The target is a VOC family protein from Leptospira.

Target sequence: MQKFYSVNLHGGEDTAKAAEFYKQLFGWQEGTLSEGHSELWANDSLRIVFSRPTKNCPVSPGTITMEFYDLPDFSKSGLVREEGTGNSSSYLSYLDPWKNRIWVYVR

Starting antibody Fv: VH: EVQLVQSGAEVKKPGASVKVSCKASGYTDTLSPTHWVRQAPGQGLEWMGRIIPKKGATNYAQKFQGRVTMTRDTSISTAYMELSRLRSDDTAVYYCARPQMQYWGQGTLVTVSS VL: QSVLTQPPSVSEAPRQRVTISCSGSSSNIGGAQIHWYQQLPGKAPKLLIYYDRNRPAGVSDRFSGSKSGTSASLAISGLQSEDEADYYCAASFFELRVTVFGGGTKLTVL

In silico complex, binder last:
């Protein structure tokens, strides 16, 4: 039996900053914080790791999808809206400061 | 700045219907829900339901299921709430709110009396 | 019908701290996101806290929210006469796609 462990996103040079950004943005539960490796829990079983890219442990910016009952106001969040890309009738698309992409749906 | 402007106060007889409008300006995203919340005189807030303008999808509080209809016209950034078979205990101020219920309309007083 | 219970009223002196509770069953609160609203007399509600503890832009850090088990709380520190209002918790139930308001709490600043 296997166990899901984590999904890794691009965390830049100081990954604790990326983790704090997402903690403030989505209210995810704080795990380990450090410069090279930081963890948040998006729920009880989903660990999101913000990784510093290195030659031996490369990480690329990733895409996550978030579904909301109601949308927060992202205008002051530090997310950058990607206008004119994808299917704008179905979801909104944002980039974070580390070029990770967030697709946003309303349930 | 987001602004929600609602239609004016209405006086209705029991058994009639009322349709309240809510026009949004400043922020016209069609994915965010419009919520409808009412408040009877001296009472608390009561959530009635929501509509997602782009999809037209609705969710109603069980209390209002079968009497409430929420619609929209995205070309004029306007949401509507219609409540049918009115009774005296439907007398309330009716609010629209968007998104995260952060921006609220000014409220529409609906008075139901014989 | 509200499934969220708030005290009908609370009072506290200026510059002090007050908490307002919001409680329900563990399945109702534990699976819901909690929001808090302030309503001044004759005004529409104002969002203070969303998603349990986040403050929208322009809301003072004197307001804070928390959630633990079957209960959520709004704390207001440094009480001012302008804080005299009705306060509502609301629960958004993601899977059910509904929102429920608590009964409201009248805050008096003595």
């Amino acid at each position: 039996m296997q166990k899901f462990y984590s999904v890794n996103l691009h965390g830049g040079e100081d990954t604790a900053k990326a983790a704090e950004f997402y903690k403030q943005l989505f209210g995810w539960q704080e795990g380990t914080l450090s410069e090279g490796h930081s963890e948040l829990w998006a729920n009880d079983s989903l660990r999101i790791v913000f990784s510093r890219p290195t030659k031996n442990c490369p990480v690329s910016p990733g895409t996550i999808t978030m579904e909301f009952y109601d949308l927060p106001d992202f205008s002051k969040s530090g997310l950058v809206r990607e206008e004119g890309t994808g299917n704008s009738s179905s979801y909104l698309s944002y980039l974070d400061p580390w070029k990770n992409r967030i697709w946003v749906y309303v349930r | 700045e987001v602004q929600l402007v609602q239609s004016g106060a209405e006086v209705k007889k029991p058994g009639a219907s009322v349709k309240v409008s809510c026009k949004a300006s400043g922020y016209t995203d069609t994915l965010s829900p419009t919520h409808w919340v009412r408040q009877a005189p001296g009472q608390g807030l009561e959530w009635m339901g929501r509509i997602i303008p782009k999809k037209g999808a609705t969710n109603y509080a069980q209390k209002f299921q079968g009497r409430v209809t929420m619609t929209r016209d995205t070309s004029i950034s306007t949401a509507y709430m219609e409540l049918s078979r009115l009774r005296s205990d439907d007398t309330a101020v009716y609010y629209c709110a968007r998104p995260q219920m952060q921006y609220w309309g000014q409220g529409t007083l609906v008075t139901v009396s014989s | 019908q509200s499934v969220l219970t708030q005290p009908p009223s609370v009072s506290e002196a200026p510059r002090q701290r007050v908490t307002i509770s919001c409680s329900g069953s563990s399945s109702n609160i534990g699976g819901a996101q909690i929001h808090w609203y302030q309503q001044l007399p004759g005004k529409a509600p104002k969002l203070l806290i969303y998603y349990d503890r986040n403050r929208p832009a322009g809301v003072s850090d004197r307001f804070s929210g928390s959630k633990s088990g079957t209960s959520a709380s709004l704390a207001i520190s440094g009480l001012q006469s302008e804080d005299e209002a009705d306060y509502y918790c609301a629960a958004s139930f993601f899977e059910l796609r509904v929102t429920v308001f608590g009964g409201g709490t009248k805050l008096t600043v003595l």

The starting design covers the strand and loop running from E67 to D73, together with S89 to L92, V106 and R107. Binder residues are prefixed VH or VL, unprefixed residues belong to the target, and numbering is sequential along each chain. All structures and binding outcomes here are computed, not measured. Each change is made on the reference, the best design so far, and is carried forward only if it improves on it.

## Trial 1: VH L31S

VH L31S, in CDR-H1, makes the design less likely to bind, by the model. The leucine rests against S90, Y91 and L92, whereas the serine variant cannot be placed reliably. Lost hydrophobic packing is a plausible cause.

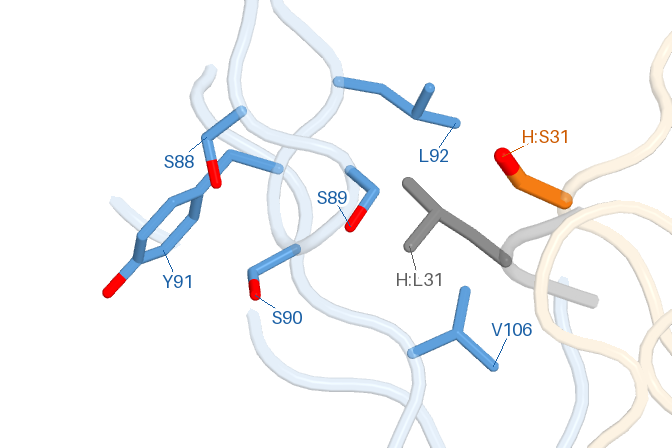
VH L31S near S90, Y91 and L92, with the old side chain gray, the new one orange and target residues blue. Throughout, dashed lines are the polar contacts of just the one model drawn; the discussion ignores those that don't recur across predictions.

## Trial 2: VL S92N

With VL S92N in CDR-L3, the model finds binding more likely, and this becomes the reference. Both side chains lie against Y69, but the larger asparagine may fill the space better. Elsewhere, VH P99 and VH Y103 gain packing against D73 and VL Y50 hydrogen-bonds to the Q24 backbone, while VL Y51 gives up F68, D70 and P72. The benefit may partly reflect this wider rearrangement.

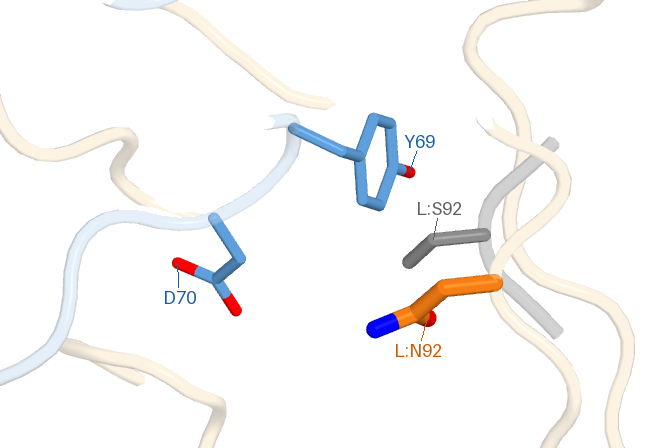
VL S92N beside Y69 and D70.

## Trial 3: VL E95Y

The CDR-L3 change VL E95Y leaves the design far less likely to bind in the model. The glutamate forms a salt bridge with R107, and no dependable structure emerges with tyrosine. A bulky, neutral ring probably serves poorly in place of that charge pair.

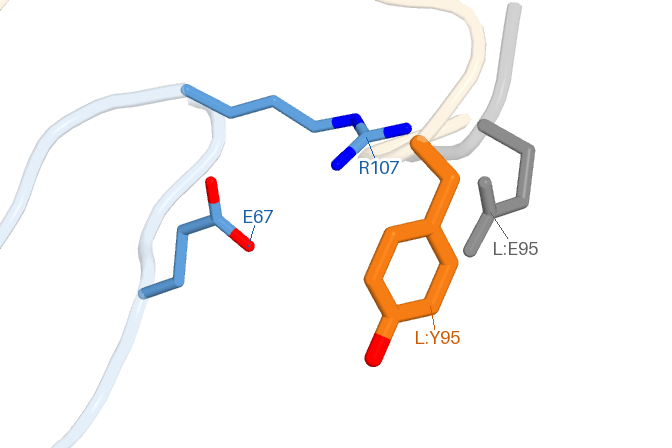
VL E95Y overlaid on the earlier pose, with E67 and R107.

## Trial 4: VL N92L

VL N92L leaves the predicted chance of binding about the same, so asparagine stays. Leucine also packs against Y69, VL R97 gains contact with that tyrosine, and VH S32 loses L71. The amide appears dispensable when another side chain of similar size takes its place.

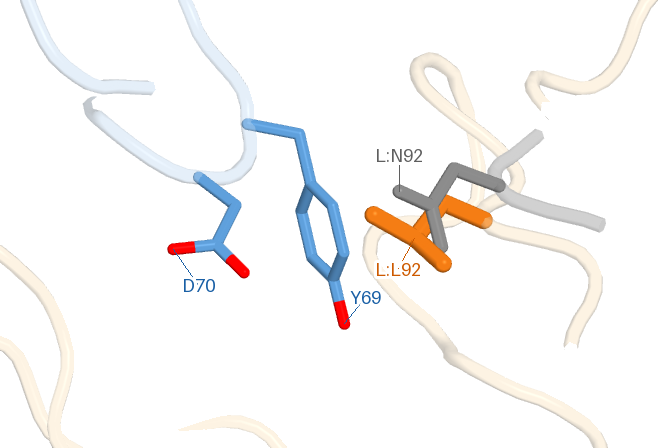
VL N92L beside Y69 and D70.

## Trial 5: VL Y51I

By the model, VL Y51I in CDR-L2 makes binding less likely. The tyrosine lies against F26 and G27, whereas isoleucine only grazes F26, and VL N54 loses a hydrogen bond to the K23 backbone. VH L31 gains contact with V106, but the shorter, branched isoleucine seems unable to cover the surface that the ring reaches.

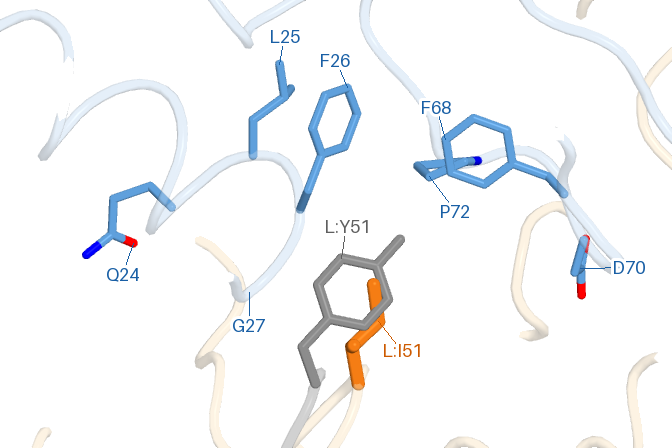
VL Y51I with F26, G27, F68 and P72.

## Trial 6: VL Y51P

VL Y51P lowers the modelled likelihood of binding. Proline keeps no consistent contact with the target, and hydrogen bonds from VL Y50 and VL N54 to the Q24 and K23 backbones disappear. As with isoleucine, the missing ring is a likely cause, and proline may also distort the loop.

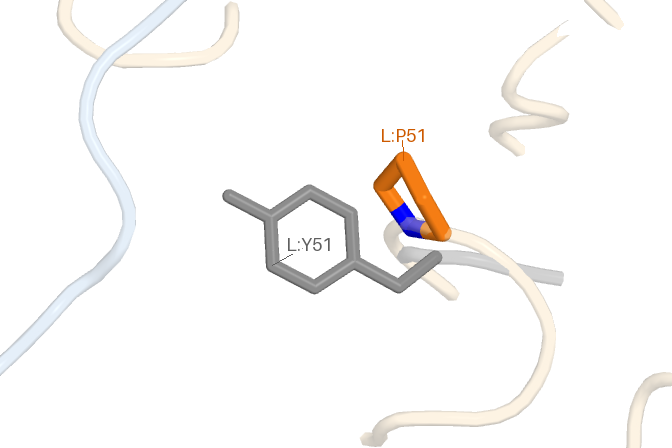
VL Y51P, with the old binder overlaid on the new pose and no target residue close enough to draw.

## Trial 7: VH K54S

A design carrying VH K54S, in CDR-H2, is predicted to be about as likely to bind as the reference. Serine retains the lysine's packing against S89 and adds a hydrogen bond to its backbone. VL N54 also gains a bond to the Q24 backbone, while VH S32 loses L71. Extra hydrogen bonds need not help, since they often just replace bonds to water.

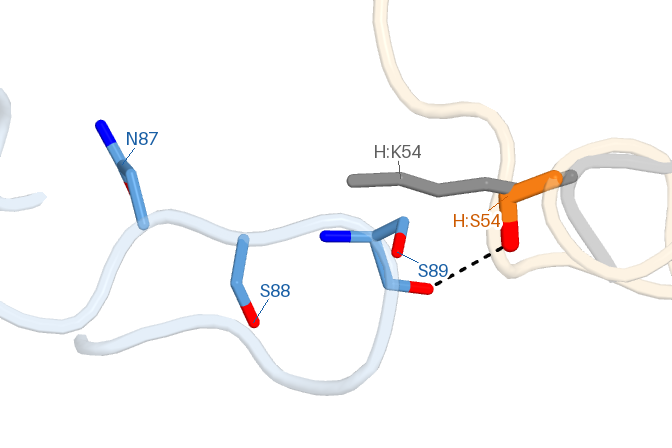
VH K54S beside N87, S88 and S89.

## Trial 8: VH D29R

After VH D29R in CDR-H1, binding is less likely according to the model. The aspartate only brushes L71 and L92, and arginine finds no lasting partner. VH K54 gains contact with S90, but VH K55 loses its bond to the V106 backbone, and some packing against L71 and D73 goes too. The longer, oppositely charged side chain may act indirectly, by shifting the loops.

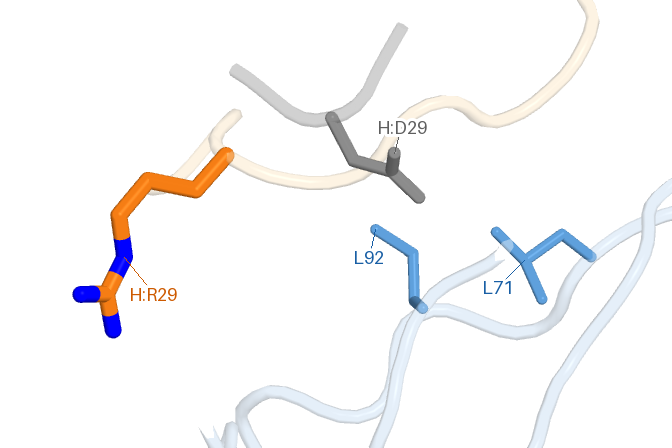
VH D29R near L71 and L92.

## Trial 9: VH I52F

VH I52F, in CDR-H2, is computed to make binding far less likely. The isoleucine sits against V106, and the phenylalanine variant yields no trustworthy complex. Both are hydrophobic, which suggests that the ring is too large or the wrong shape for this spot.

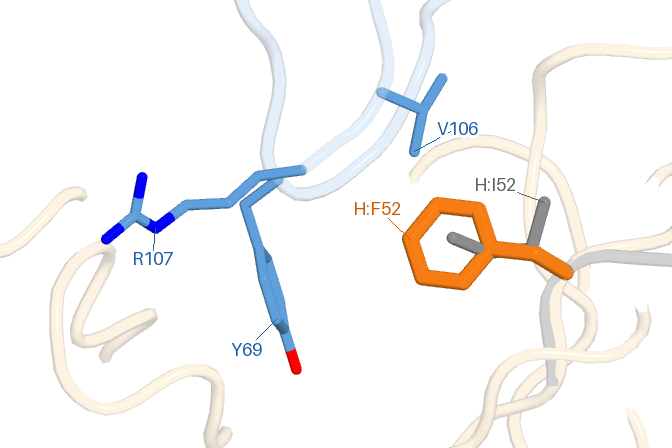
VH I52F overlaid on the earlier pose, with Y69, V106 and R107.

## Trial 10: VH P99L

VH P99L, in CDR-H3, raises the predicted likelihood of binding and joins VL S92N in the reference. Leucine meets P72 and D73 as proline does, and neighbouring VH Q100 gains a backbone-to-backbone hydrogen bond with L71. Removing proline's constraint may let the loop settle against the target's main chain.

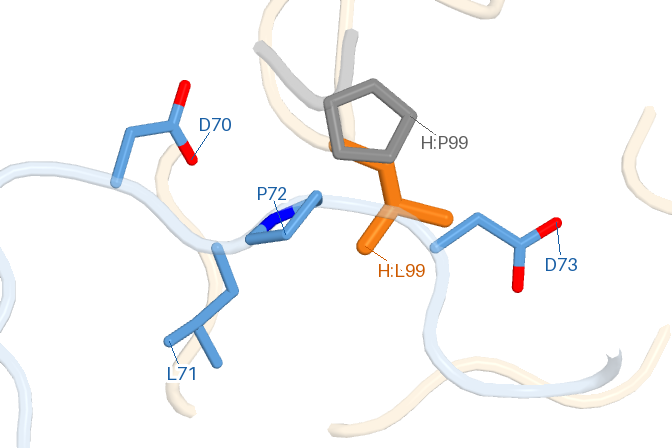
VH P99L alongside D70, L71, P72 and D73.

## Trial 11: VH Q100Y

With VH Q100Y in CDR-H3, the model rates the design less likely to bind. Tyrosine keeps the backbone bond to D70 and extends packing from P72 to D70 and L71, but the main-chain bond with L71 is lost. VH H35 also stops packing against D70, while VH Y27 reaches S75. Backbone pairing seems to matter more here than added bulk.

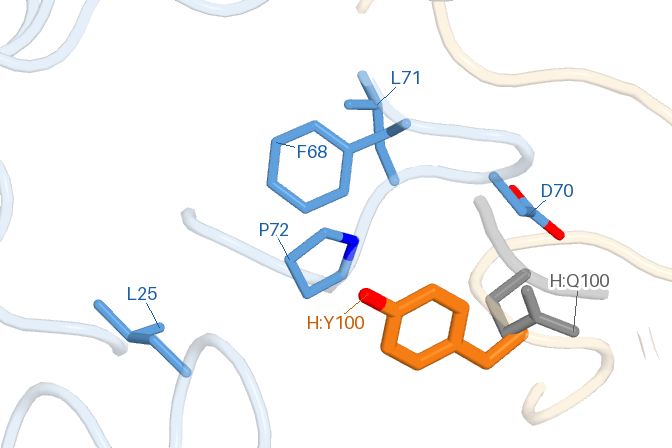
VH Q100Y with D70, L71 and P72.

## Trial 12: VL V98I

VL V98I, in CDR-L3, makes little difference to predicted binding. Both residues merely skim Y69, so the extra carbon appears to have little to pack against.

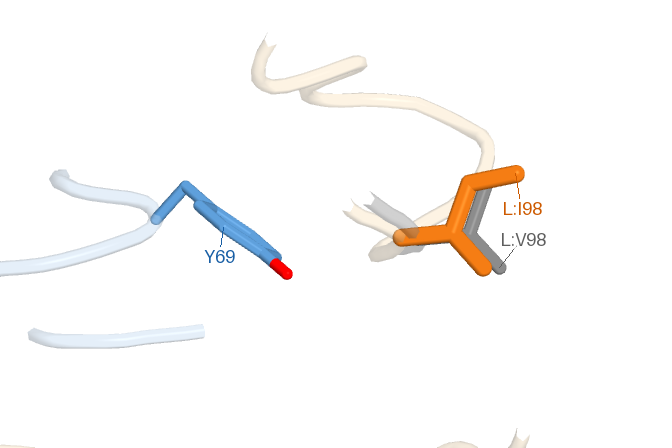
VL V98I near Y69.

## Trial 13: VL N28K

The CDR-L1 change VL N28K is neutral in the model. Neither residue holds a contact with the target, and the added charge apparently finds no partner.

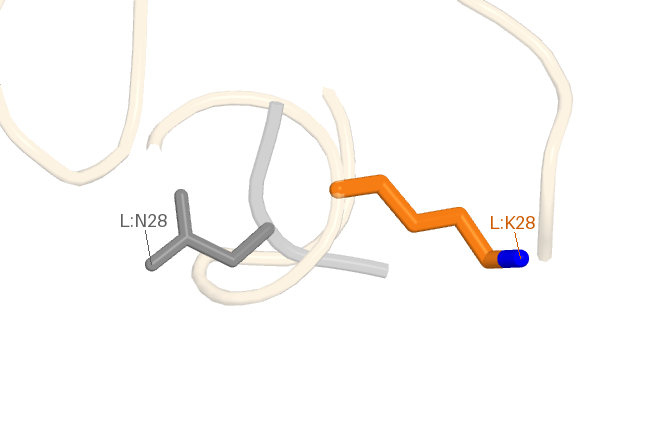
VL N28K, with no target residue close enough to draw.

## Trial 14: VL N54S

VL N54S, in CDR-L2, gives a design more likely to bind by the model, and it becomes the reference. Asparagine hydrogen-bonds to the Q24 backbone, whereas serine bonds to the backbones of both Q24 and G27. The VL R55 backbone also gains a bond to Q24. The shorter side chain may let this loop draw closer to the end of the target's helix.

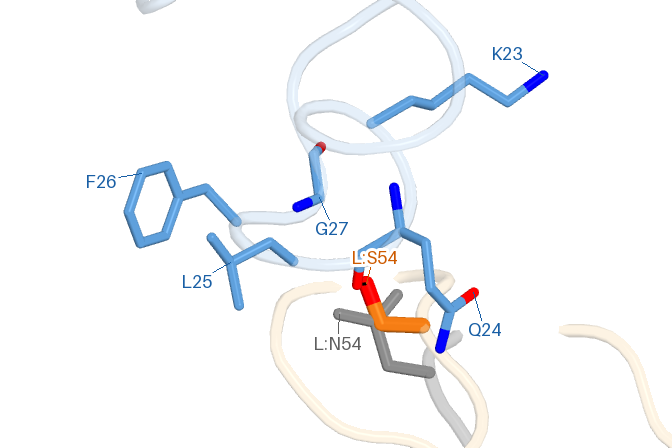
VL N54S beside the stretch from K23 to G27.

## Trial 15: VL I29V

With VL I29V in CDR-L1, the modelled chance of binding is essentially unchanged. Neither side chain steadily engages the target, and the loop seems to tolerate the smaller one.

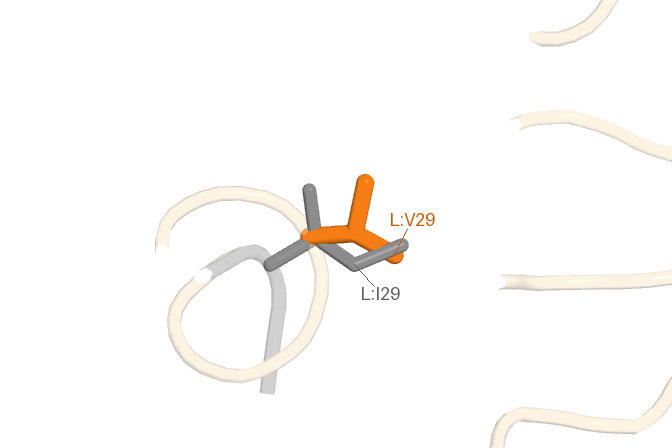
VL I29V, with no target residue near enough to show.

## Trial 16: VL N92Q

VL N92Q is about level with the reference in predicted binding, and asparagine is retained. Glutamine keeps the packing against Y69, and VL Y50 gains a bond to the Q24 backbone. That asparagine, leucine and glutamine fare alike suggests that being larger than serine matters more than polarity.

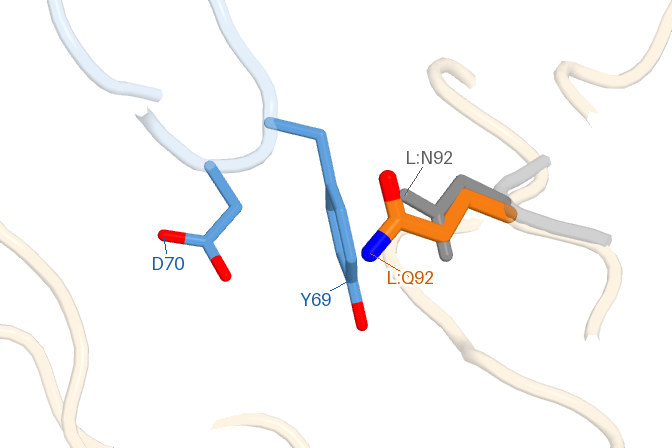
VL N92Q beside Y69 and D70.

## Trial 17: VH K54A

VH K54A leaves binding about equally likely by the model. In this reference the lysine only grazes S89 and S90. Alanine still brushes S89, and VH L31 gains packing there. Together with the serine result, this suggests that the lysine's length and charge contribute little.

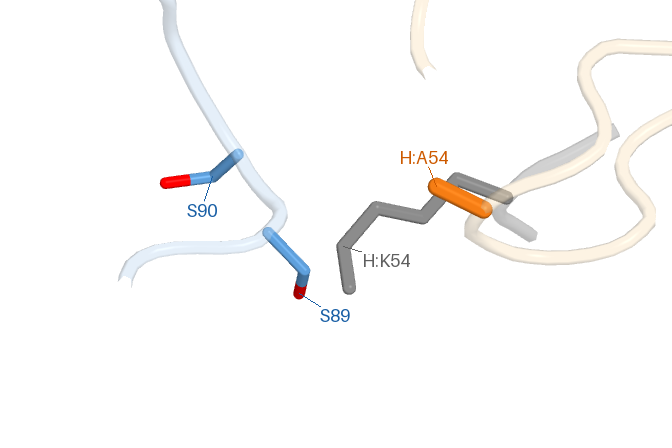
VH K54A near S89 and S90.

## Trial 18: VL G31S

VL G31S, in CDR-L1, has no clear effect on predicted binding. Neither glycine nor serine makes a persistent target contact, consistent with this loop lying outside the interface.

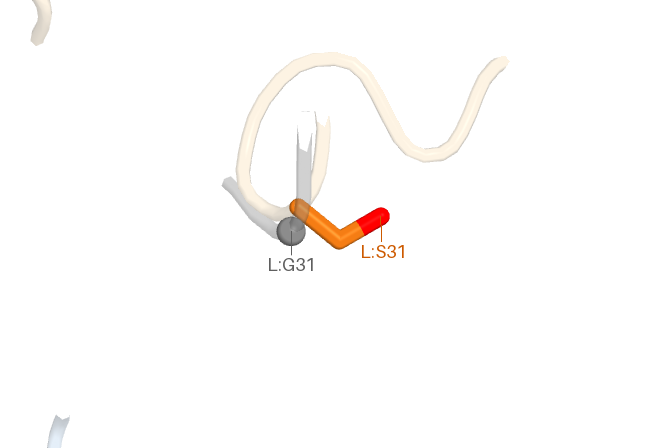
VL G31S, with no target residue within drawing range.

## The resulting design

The best design carries VH P99L + VL N54S + VL S92N. By the model, it is far more likely to bind than the starting design, and its interface is predicted with confidence.

Final sequence: VH: EVQLVQSGAEVKKPGASVKVSCKASGYTDTLSPTHWVRQAPGQGLEWMGRIIPKKGATNYAQKFQGRVTMTRDTSISTAYMELSRLRSDDTAVYYCARLQMQYWGQGTLVTVSS VL: QSVLTQPPSVSEAPRQRVTISCSGSSSNIGGAQIHWYQQLPGKAPKLLIYYDRSRPAGVSDRFSGSKSGTSASLAISGLQSEDEADYYCAANFFELRVTVFGGGTKLTVL

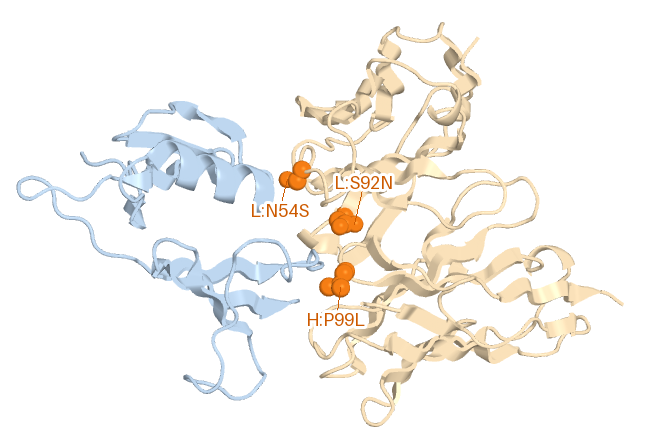
The whole final complex, with the target pale blue, the binder pale orange and side chains that differ from the start as orange spheres.

## What the target wants

The predictions favor a binder centred on the loop from Y69 to D73. Y69 is surrounded by VH H35, VH R50, VL N92, VL F94 and VL T99, with a medium-sized side chain preferred over serine at VL 92. VH H35 and VH Y103 hydrogen-bond to D70 and D73, respectively. Leucine at VH 99 covers P72 and D73, while glutamine at VH 100 pairs its backbone with L71.

On one flank, the model favors aliphatic side chains: VH L31 against Y91, L92 and V106, and VH I52 against V106. On the other, it favors a small hydroxyl-bearing residue at VL 54 for the Q24 and G27 backbones, and tyrosine at VL 51, which in the final complex contacts F26, F68, D70 and P72. Glutamate is strongly preferred to tyrosine at VL 95, although its salt bridge with R107 is not among the final contacts.

The predictions argue against aromatic replacements at VH 52, VH 100 and VL 95, serine at VH 31, arginine at VH 29 and removal of the ring at VL 51. The changes tried at VH 54, at VL 98 and in CDR-L1 are tolerated but offer no predicted gain.